Biochemist: The target is HsaB, the reductase subunit of a Streptomyces flavin-dependent monooxygenase: MAVGPEAFREFFGSVPTAVAVVTTVGPDGRPLGFTCNAFCSVSLDPALLLVSVDEGSRTLPAVLGSEAFALHLLSAEGGEKLARTFAGRSDWKFDGVAWRRGETVPDCPVLLDGVLAHVECTLERSILAGDHRLLIGRMEQVRMREETRPLLYRRGAFGAWGAAVAETAARP

The starting nanobody, numbered sequentially rather than by an antibody scheme, is: QVQLQESGGGLVQAGGSLRLSCAASGSDIENDVVGWYRQAPGKQREFVAISLRRSIMYAGSVKGRFTISRDNAKNTVYLQMNSLEPEDTAVYYCNVKTDVARYWGQGTQVTVSA

Structure prediction before any mutation:
Amino acid sequence: MAVGPEAFREFFGSVPTAVAVVTTVGPDGRPLGFTCNAFCSVSLDPALLLVSVDEGSRTLPAVLGSEAFALHLLSAEGGEKLARTFAGRSDWKFDGVAWRRGETVPDCPVLLDGVLAHVECTLERSILAGDHRLLIGRMEQVRMREETRPLLYRRGAFGAWGAAVAETAARP
Amino acid sequence: QVQLQESGGGLVQAGGSLRLSCAASGSDIENDVVGWYRQAPGKQREFVAISLRRSIMYAGSVKGRFTISRDNAKNTVYLQMNSLEPEDTAVYYCNVKTDVARYWGQGTQVTVSA
Repeated sequence: MAVGPEAFREFFGSVPTAVAVVTTVGPDGRPLGFTCNAFCSVSLDPALLLVSVDEGSRTLPAVLGSEAFALHLLSAEGGEKLARTFAGRSDWKFDGVAWRRGETVPDCPVLLDGVLAHVECTLERSILAGDHRLLIGRMEQVRMREETRPLLYRRGAFGAWGAAVAETAARP
Repeated sequence: QVQLQESGGGLVQAGGSLRLSCAASGSDIENDVVGWYRQAPGKQREFVAISLRRSIMYAGSVKGRFTISRDNAKNTVYLQMNSLEPEDTAVYYCNVKTDVARYWGQGTQVTVSA
């Protein structure tokens, strides 16, 4: 039997995820972005990551057109507000959000608050996969911030990483 | 290699309507970003509308008046232009962005008289 939407959502809902905001620039230069929790590393050399985006995303045509995006890992402090803002359908998502132009070409909006890290990417390829498009980004510039606690999402709720046991132990 | 041919431009009075067509050949454009741009005399080319399979974006100046659409069976993109104003006078260009390149048509003139 094929997996239905309910089973799919139950399975992935059980997985705790980090939360990100992806930004890009529209064909008229306006800033655009959306909230995403479907991303992962792909390659070390060259440095590549992956973002999975709904084909109905209002921002996706702009990412494909500009061939650039920035991915921002949200922090527990201040990140929930960003996550809710960029998950919405407002035409004014960037009003009241502190941001600057990115350092790479093409440049993308870089969010200044509520972010523990960001990466500026050029689009390496895009792959249609069912009702989503997989964006493979070449990582051009990485900036780590002082913030260390990621915003987490699980079963429809935001949370924070607790007092972490440092992941410094060598694996056997 | 994508080749694009625009048609449907012409002269129209303010308040009127036109429908532009852009026929693509050489490759299926169903999964590509397609769009319309325009350039008025003495001005830079500006974005009018772009579309992906299930998503559409319009320039603020045309939202509510213009509608981009496509017919994948005919490999053709359309721009329906209603409530035309003299400020819409421009050469309109069809555009397709594939994974490897961006392609432009030759343009079609739209002239809106007062």

How does it sit?

Structural biologist: All the structures and binding outcomes here are computed, not measured. The nanobody's Val33, Ile50 and Leu52 cover a helical target patch of Leu60, Pro61 and Leu64. Around it, binder Arg54 and Lys97 form salt bridges with target Asp54 and Glu67, respectively.

Biochemist: What does aspartate 99 to asparagine do in CDR3?

Structural biologist: Predicted affinity increases. Asparagine keeps the aspartate's hydrogen bond to target Ser126 and adds one to that residue's backbone. An amide can donate as well as accept hydrogen bonds, which probably suits this strand. This variant becomes the parent, the design that receives further edits.

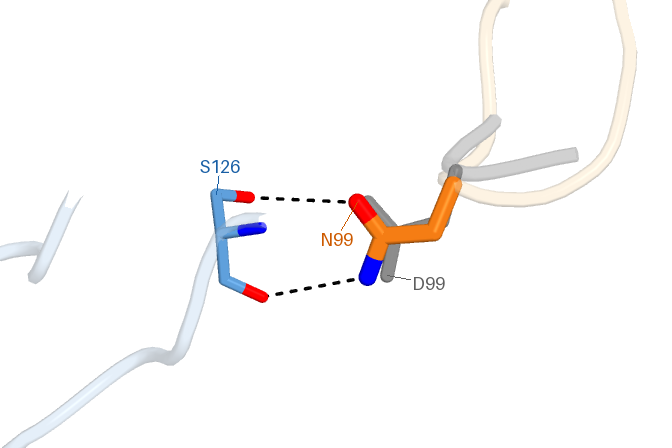
Aspartate 99 to asparagine beside target Ser126, with the old side chain gray, the new one orange and the target blue. Here and below, any dashes link polar atoms that lie close in one sampled model; the discussion ignores those that don't recur across predictions.

Biochemist: And arginine 54 to lysine, in CDR2?

Structural biologist: It is predicted to bind worse. Arginine pairs with target Asp54 and rests against Glu55 and Gly56, whereas lysine only grazes the latter two. Binder Arg53 gains a salt bridge to target Glu55 but nears the like-charged Arg133, which loses its hydrogen bond with binder Asn31. Positive charge alone seems insufficient in this parent.

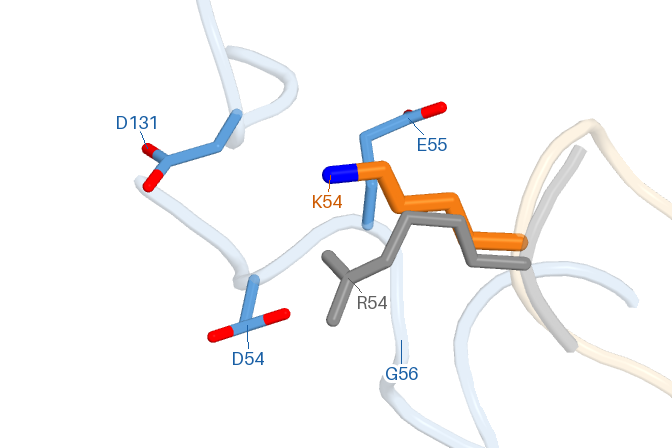
Arginine 54 to lysine, with target Asp54, Glu55, Gly56 and Asp131.

Biochemist: What about arginine 54 to glycine with lysine 97 to arginine in CDR3?

Structural biologist: Predicted affinity decreases. Arg97 preserves the salt bridge to target Glu67, but glycine has no side chain to reach target Asp54, and the nanobody shifts. That lost pairing is a plausible cause, though the edits aren't separated.

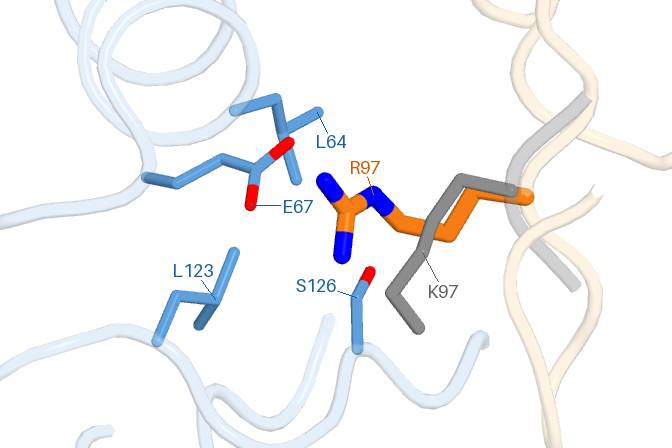
Lysine 97 to arginine near target Leu64, Glu67, Leu123 and Ser126, with the old binder laid onto the new pose.

Biochemist: Suppose CDR2 takes arginine 53 to phenylalanine and arginine 54 to isoleucine?

Structural biologist: That is a much poorer predicted binder, with no reliable placement on the target. The parent's arginines lie by target Glu55 and Asp54, although Arg53 makes little contact. Hydrophobic replacements probably match this acidic surface badly.

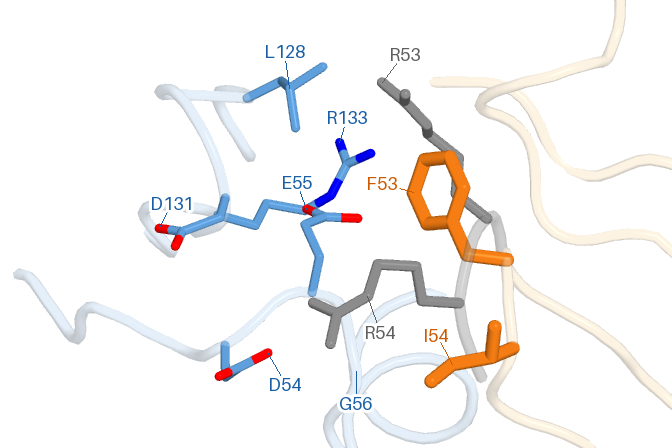
Arginine 53 to phenylalanine and arginine 54 to isoleucine, near target Asp54, Glu55 and Leu128.

Biochemist: How about leucine 52 to valine with serine 55 to tyrosine, in the same loop?

Structural biologist: Predicted affinity falls sharply, and the binding arrangement is uncertain. In the parent, Leu52 touches target Leu60 and Leu64, while Ser55 nestles against Gly56 and Pro61 and hydrogen-bonds to the Ser57 backbone. Valine may be too short, tyrosine too bulky, or both.

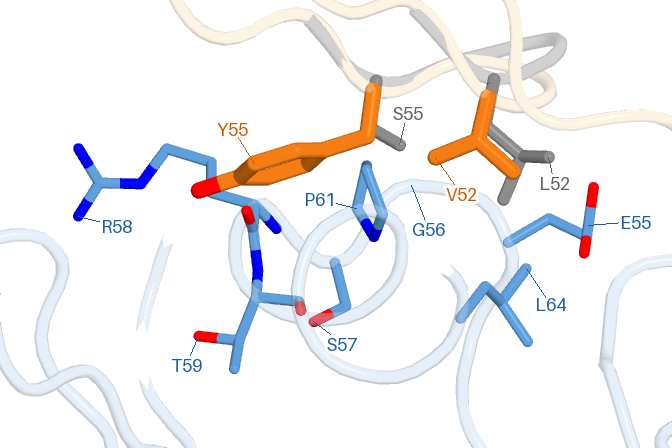
Leucine 52 to valine and serine 55 to tyrosine, laid onto the parent's pose near target Gly56, Ser57, Pro61 and Leu64.

Biochemist: And leucine 52 to phenylalanine with methionine 57 to glutamine?

Structural biologist: This variant is predicted to bind far worse and cannot be placed with confidence. The ring might crowd the target helix where leucine fits. Polar glutamine might also be a poor substitute for methionine against target Pro27 and Leu32.

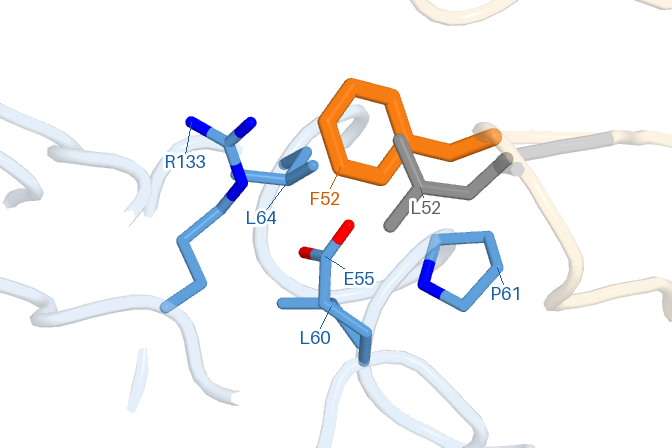
Leucine 52 to phenylalanine, with target Leu60, Pro61 and Leu64.

Biochemist: What happens with serine 55 to threonine alone?

Structural biologist: Predicted affinity is about the same, so the parent stays. Threonine keeps contact with target Pro61 and picks up Arg58, but gives up Gly56 and the hydrogen bond to Ser57. That bond appears dispensable, or the new packing offsets it.

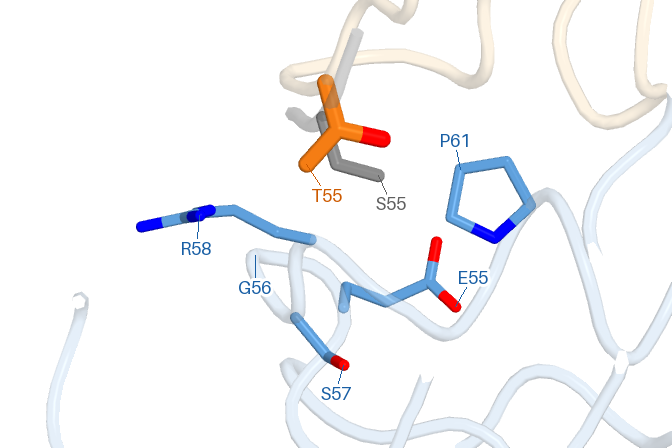
Serine 55 to threonine, with target Gly56, Ser57, Arg58 and Pro61.

Biochemist: What of leucine 52 to phenylalanine with arginine 53 to tyrosine?

Structural biologist: It is a far poorer predicted binder, and its contacts are unresolved. Adjacent rings may be hard to fit where leucine meets the target helix and arginine skims target Glu55 and Leu128, but either edit could be responsible.

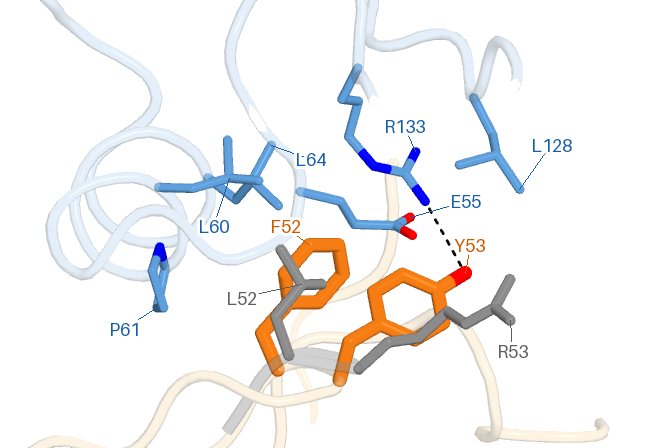
Leucine 52 to phenylalanine and arginine 53 to tyrosine, near target Glu55, Leu60, Leu64 and Leu128.

Biochemist: And isoleucine 50 to phenylalanine in CDR2, with asparagine 99 to tyrosine?

Structural biologist: Predicted affinity drops steeply, leaving no trustworthy pose. The parent's Ile50 lies against target Pro27 and Pro61, and its Asn99 bonds to target Ser126. Larger side chains could disturb both sites.

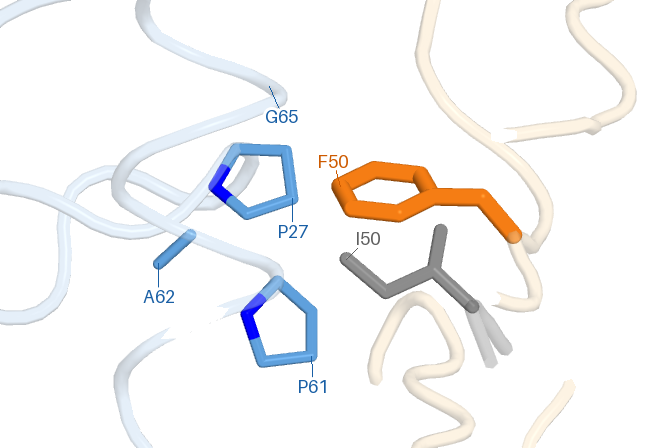
Isoleucine 50 to phenylalanine, with target Pro27, Pro61, Ala62 and Gly65.

Biochemist: How does leucine 52 to phenylalanine fare with asparagine 99 to tryptophan?

Structural biologist: It is predicted to bind much worse, again without a dependable structure. Tryptophan is unlikely to reproduce the small amide's bonds to target Ser126. Phe52 recurs in poor variants, suggesting crowding at target Leu60 and Leu64, but it always comes with another edit.

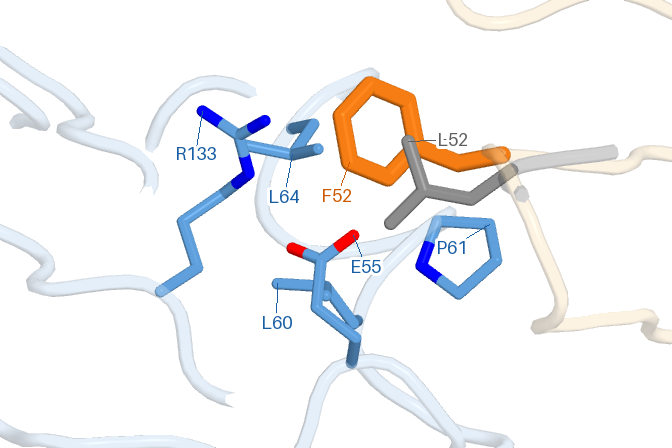
Leucine 52 to phenylalanine among target Glu55, Leu60, Pro61, Leu64 and Arg133.

Biochemist: What does valine 33 to tryptophan do in CDR1?

Structural biologist: Predicted affinity decreases. Valine touches target Leu64; tryptophan also reaches Pro61 and Gly65 and hydrogen-bonds to the Pro61 backbone. However, binder Ile50 loses target Pro61, and binder Ser55 and Asn99 each lose a hydrogen bond. The ring seems to gain its contacts at the expense of others.

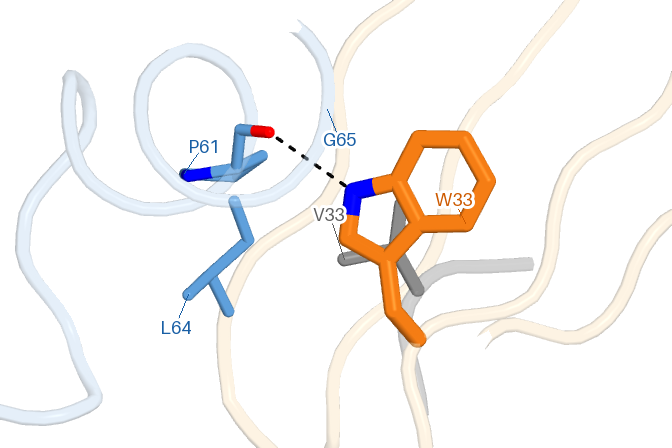
Valine 33 to tryptophan, with target Pro61, Leu64 and Gly65.

Biochemist: And arginine 54 to proline with asparagine 99 to arginine?

Structural biologist: That gives a much poorer predicted binder whose position is unclear. The edits remove the side chains that pair with target Asp54 and Ser126, and proline may also distort the CDR2 backbone.

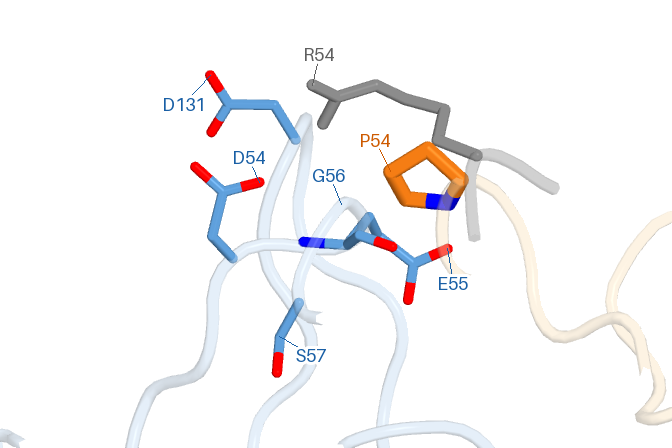
Arginine 54 to proline, laid onto the parent's pose near target Asp54, Glu55 and Gly56.

Biochemist: What about valine 33 to isoleucine with serine 55 to asparagine?

Structural biologist: It is predicted to bind far worse, and no convincing pose emerges to explain why. Both side chains grow only modestly, so space may be tight at target Leu64 or beside Gly56 and Pro61.

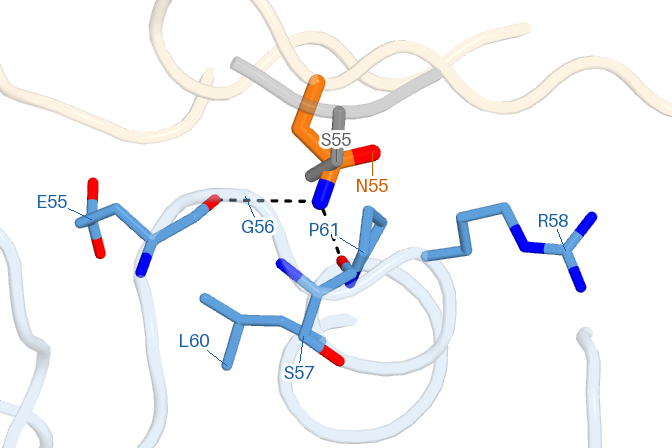
Serine 55 to asparagine, with target Gly56, Ser57, Arg58 and Pro61.

Biochemist: Suppose CDR3 takes lysine 97 to arginine and arginine 102 to lysine?

Structural biologist: This variant is predicted to bind better and becomes the parent. Arg97 keeps the salt bridge to target Glu67. Position 102 trades a hydrogen bond to the target's Gly65 backbone for packing and its own salt bridge with Glu67. The nanobody also shifts: its Arg53 pairs with target Glu55 and meets Leu128, while its Ser55 loses the bond to target Ser57. Better charge pairing probably helps, though neither edit can take sole credit.

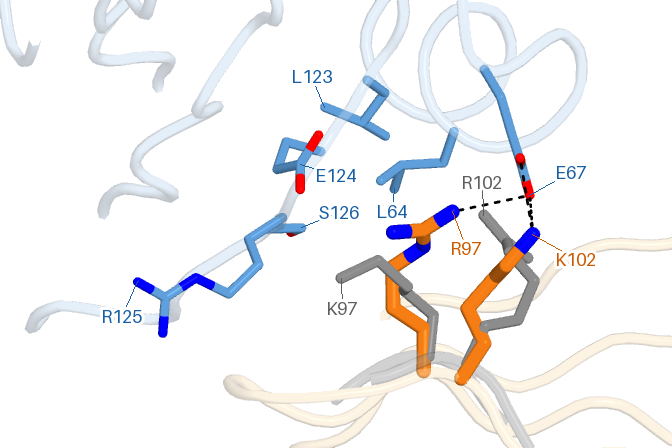
Lysine 97 to arginine and arginine 102 to lysine near target Leu64, Glu67 and Ser126, with the old binder laid onto the new pose.

Biochemist: What about isoleucine 29 to valine in CDR1, with arginine 54 to lysine?

Structural biologist: Predicted affinity is essentially unchanged, and neither edit is kept. Position 29 makes no lasting target contact either way. Lysine again loses the salt bridge to target Asp54, so its importance may depend on context. The contacts don't explain the tolerance here.

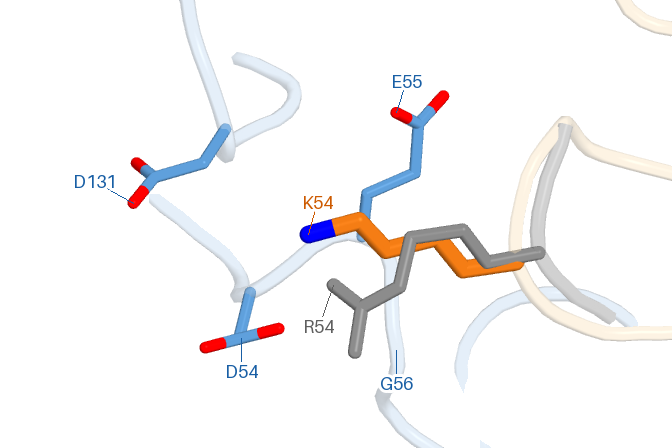
Arginine 54 to lysine beside target Asp54, Glu55, Gly56 and Asp131.

Biochemist: And isoleucine 56 to threonine, in CDR2?

Structural biologist: It is predicted to bind about as well as the parent, which stays. Neither side chain consistently touches the target, which probably explains why the added polarity matters little.

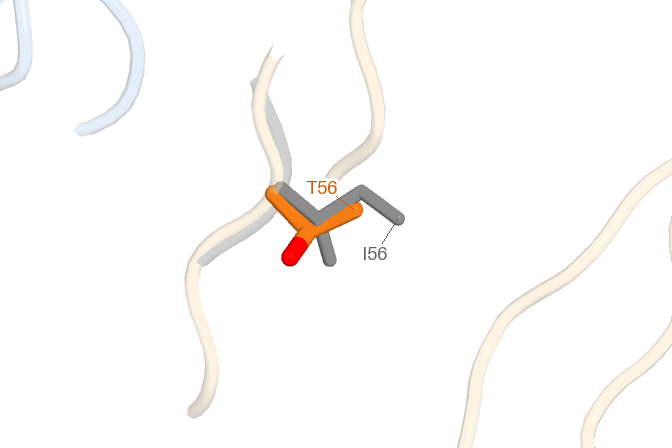
Isoleucine 56 to threonine, with no target residue close enough to draw.

Biochemist: How about valine 100 to tyrosine, in CDR3?

Structural biologist: It is a comparable predicted binder and isn't carried forward. Both residues merely brush target Arg125, so the larger ring apparently adds no useful packing.

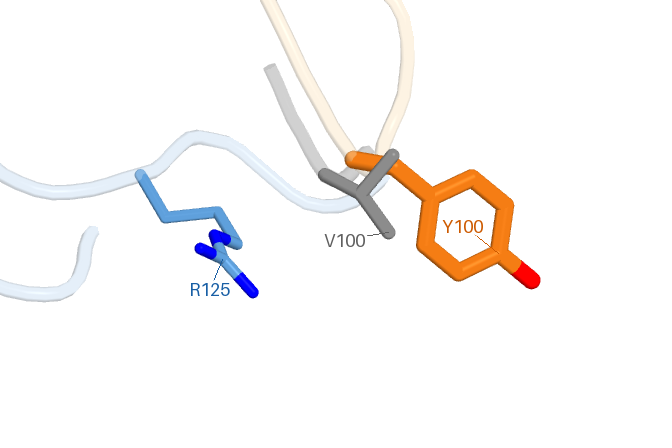
Valine 100 to tyrosine, with target Arg125.

Biochemist: What does methionine 57 to tryptophan do in CDR2?

Structural biologist: Predicted affinity decreases greatly. In this parent, methionine lies against target Pro27, Pro61 and Ala62; tryptophan keeps the prolines but loses Ala62. A flexible chain may fit better than a rigid ring, though that small contact change hardly explains so large a drop.

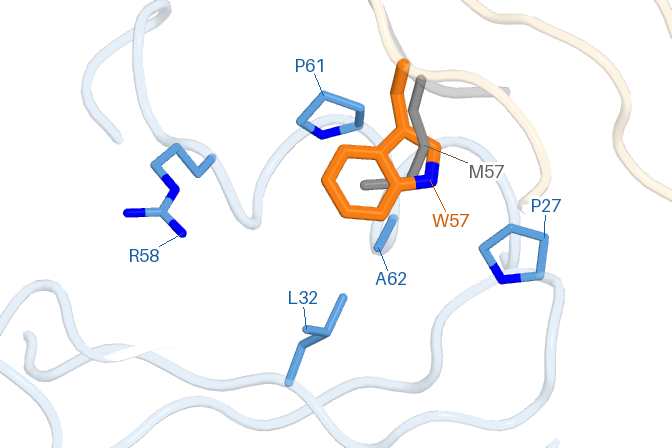
Methionine 57 to tryptophan, with target Pro27, Pro61 and Ala62.

Biochemist: Which design comes out best overall?

Structural biologist: The one carrying aspartate 99 to asparagine, lysine 97 to arginine and arginine 102 to lysine. It is predicted to bind far better than the start, with moderate confidence in its modelled interface. Its sequence is: QVQLQESGGGLVQAGGSLRLSCAASGSDIENDVVGWYRQAPGKQREFVAISLRRSIMYAGSVKGRFTISRDNAKNTVYLQMNSLEPEDTAVYYCNVRTNVAKYWGQGTQVTVSA

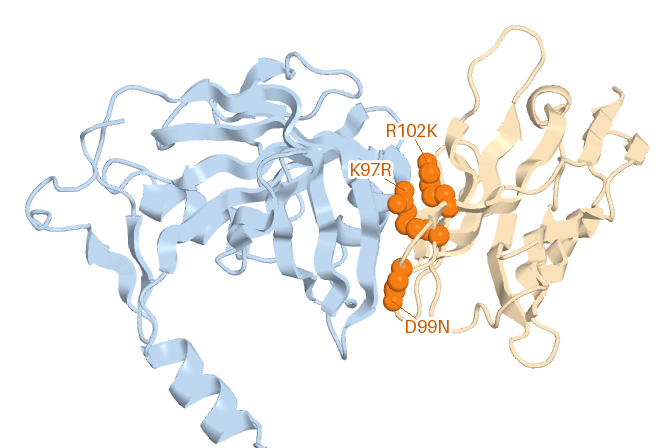
The final complex, with the target pale blue, the binder pale orange and side chains that differ from the start as orange spheres.

Biochemist: So what does this target want from a binder?

Structural biologist: The predictions favor aliphatic side chains at binder Val33, Ile50, Leu52 and Met57, over the target helix around Pro61 and Leu64. They favor positive charges around that patch: binder Arg97 and Lys102 at target Glu67, Arg53 at target Glu55 and, less consistently, Arg54 at target Asp54. Binder position 99 suits a small neutral amide, which in the final pose meets target Ile127 and bonds to the Leu128 backbone.

They disfavor tryptophan at binder positions 33 and 57. Aromatics at 50, 52, 53, 55 and 99 and uncharged replacements at 54 also look risky, although that evidence comes only from paired edits.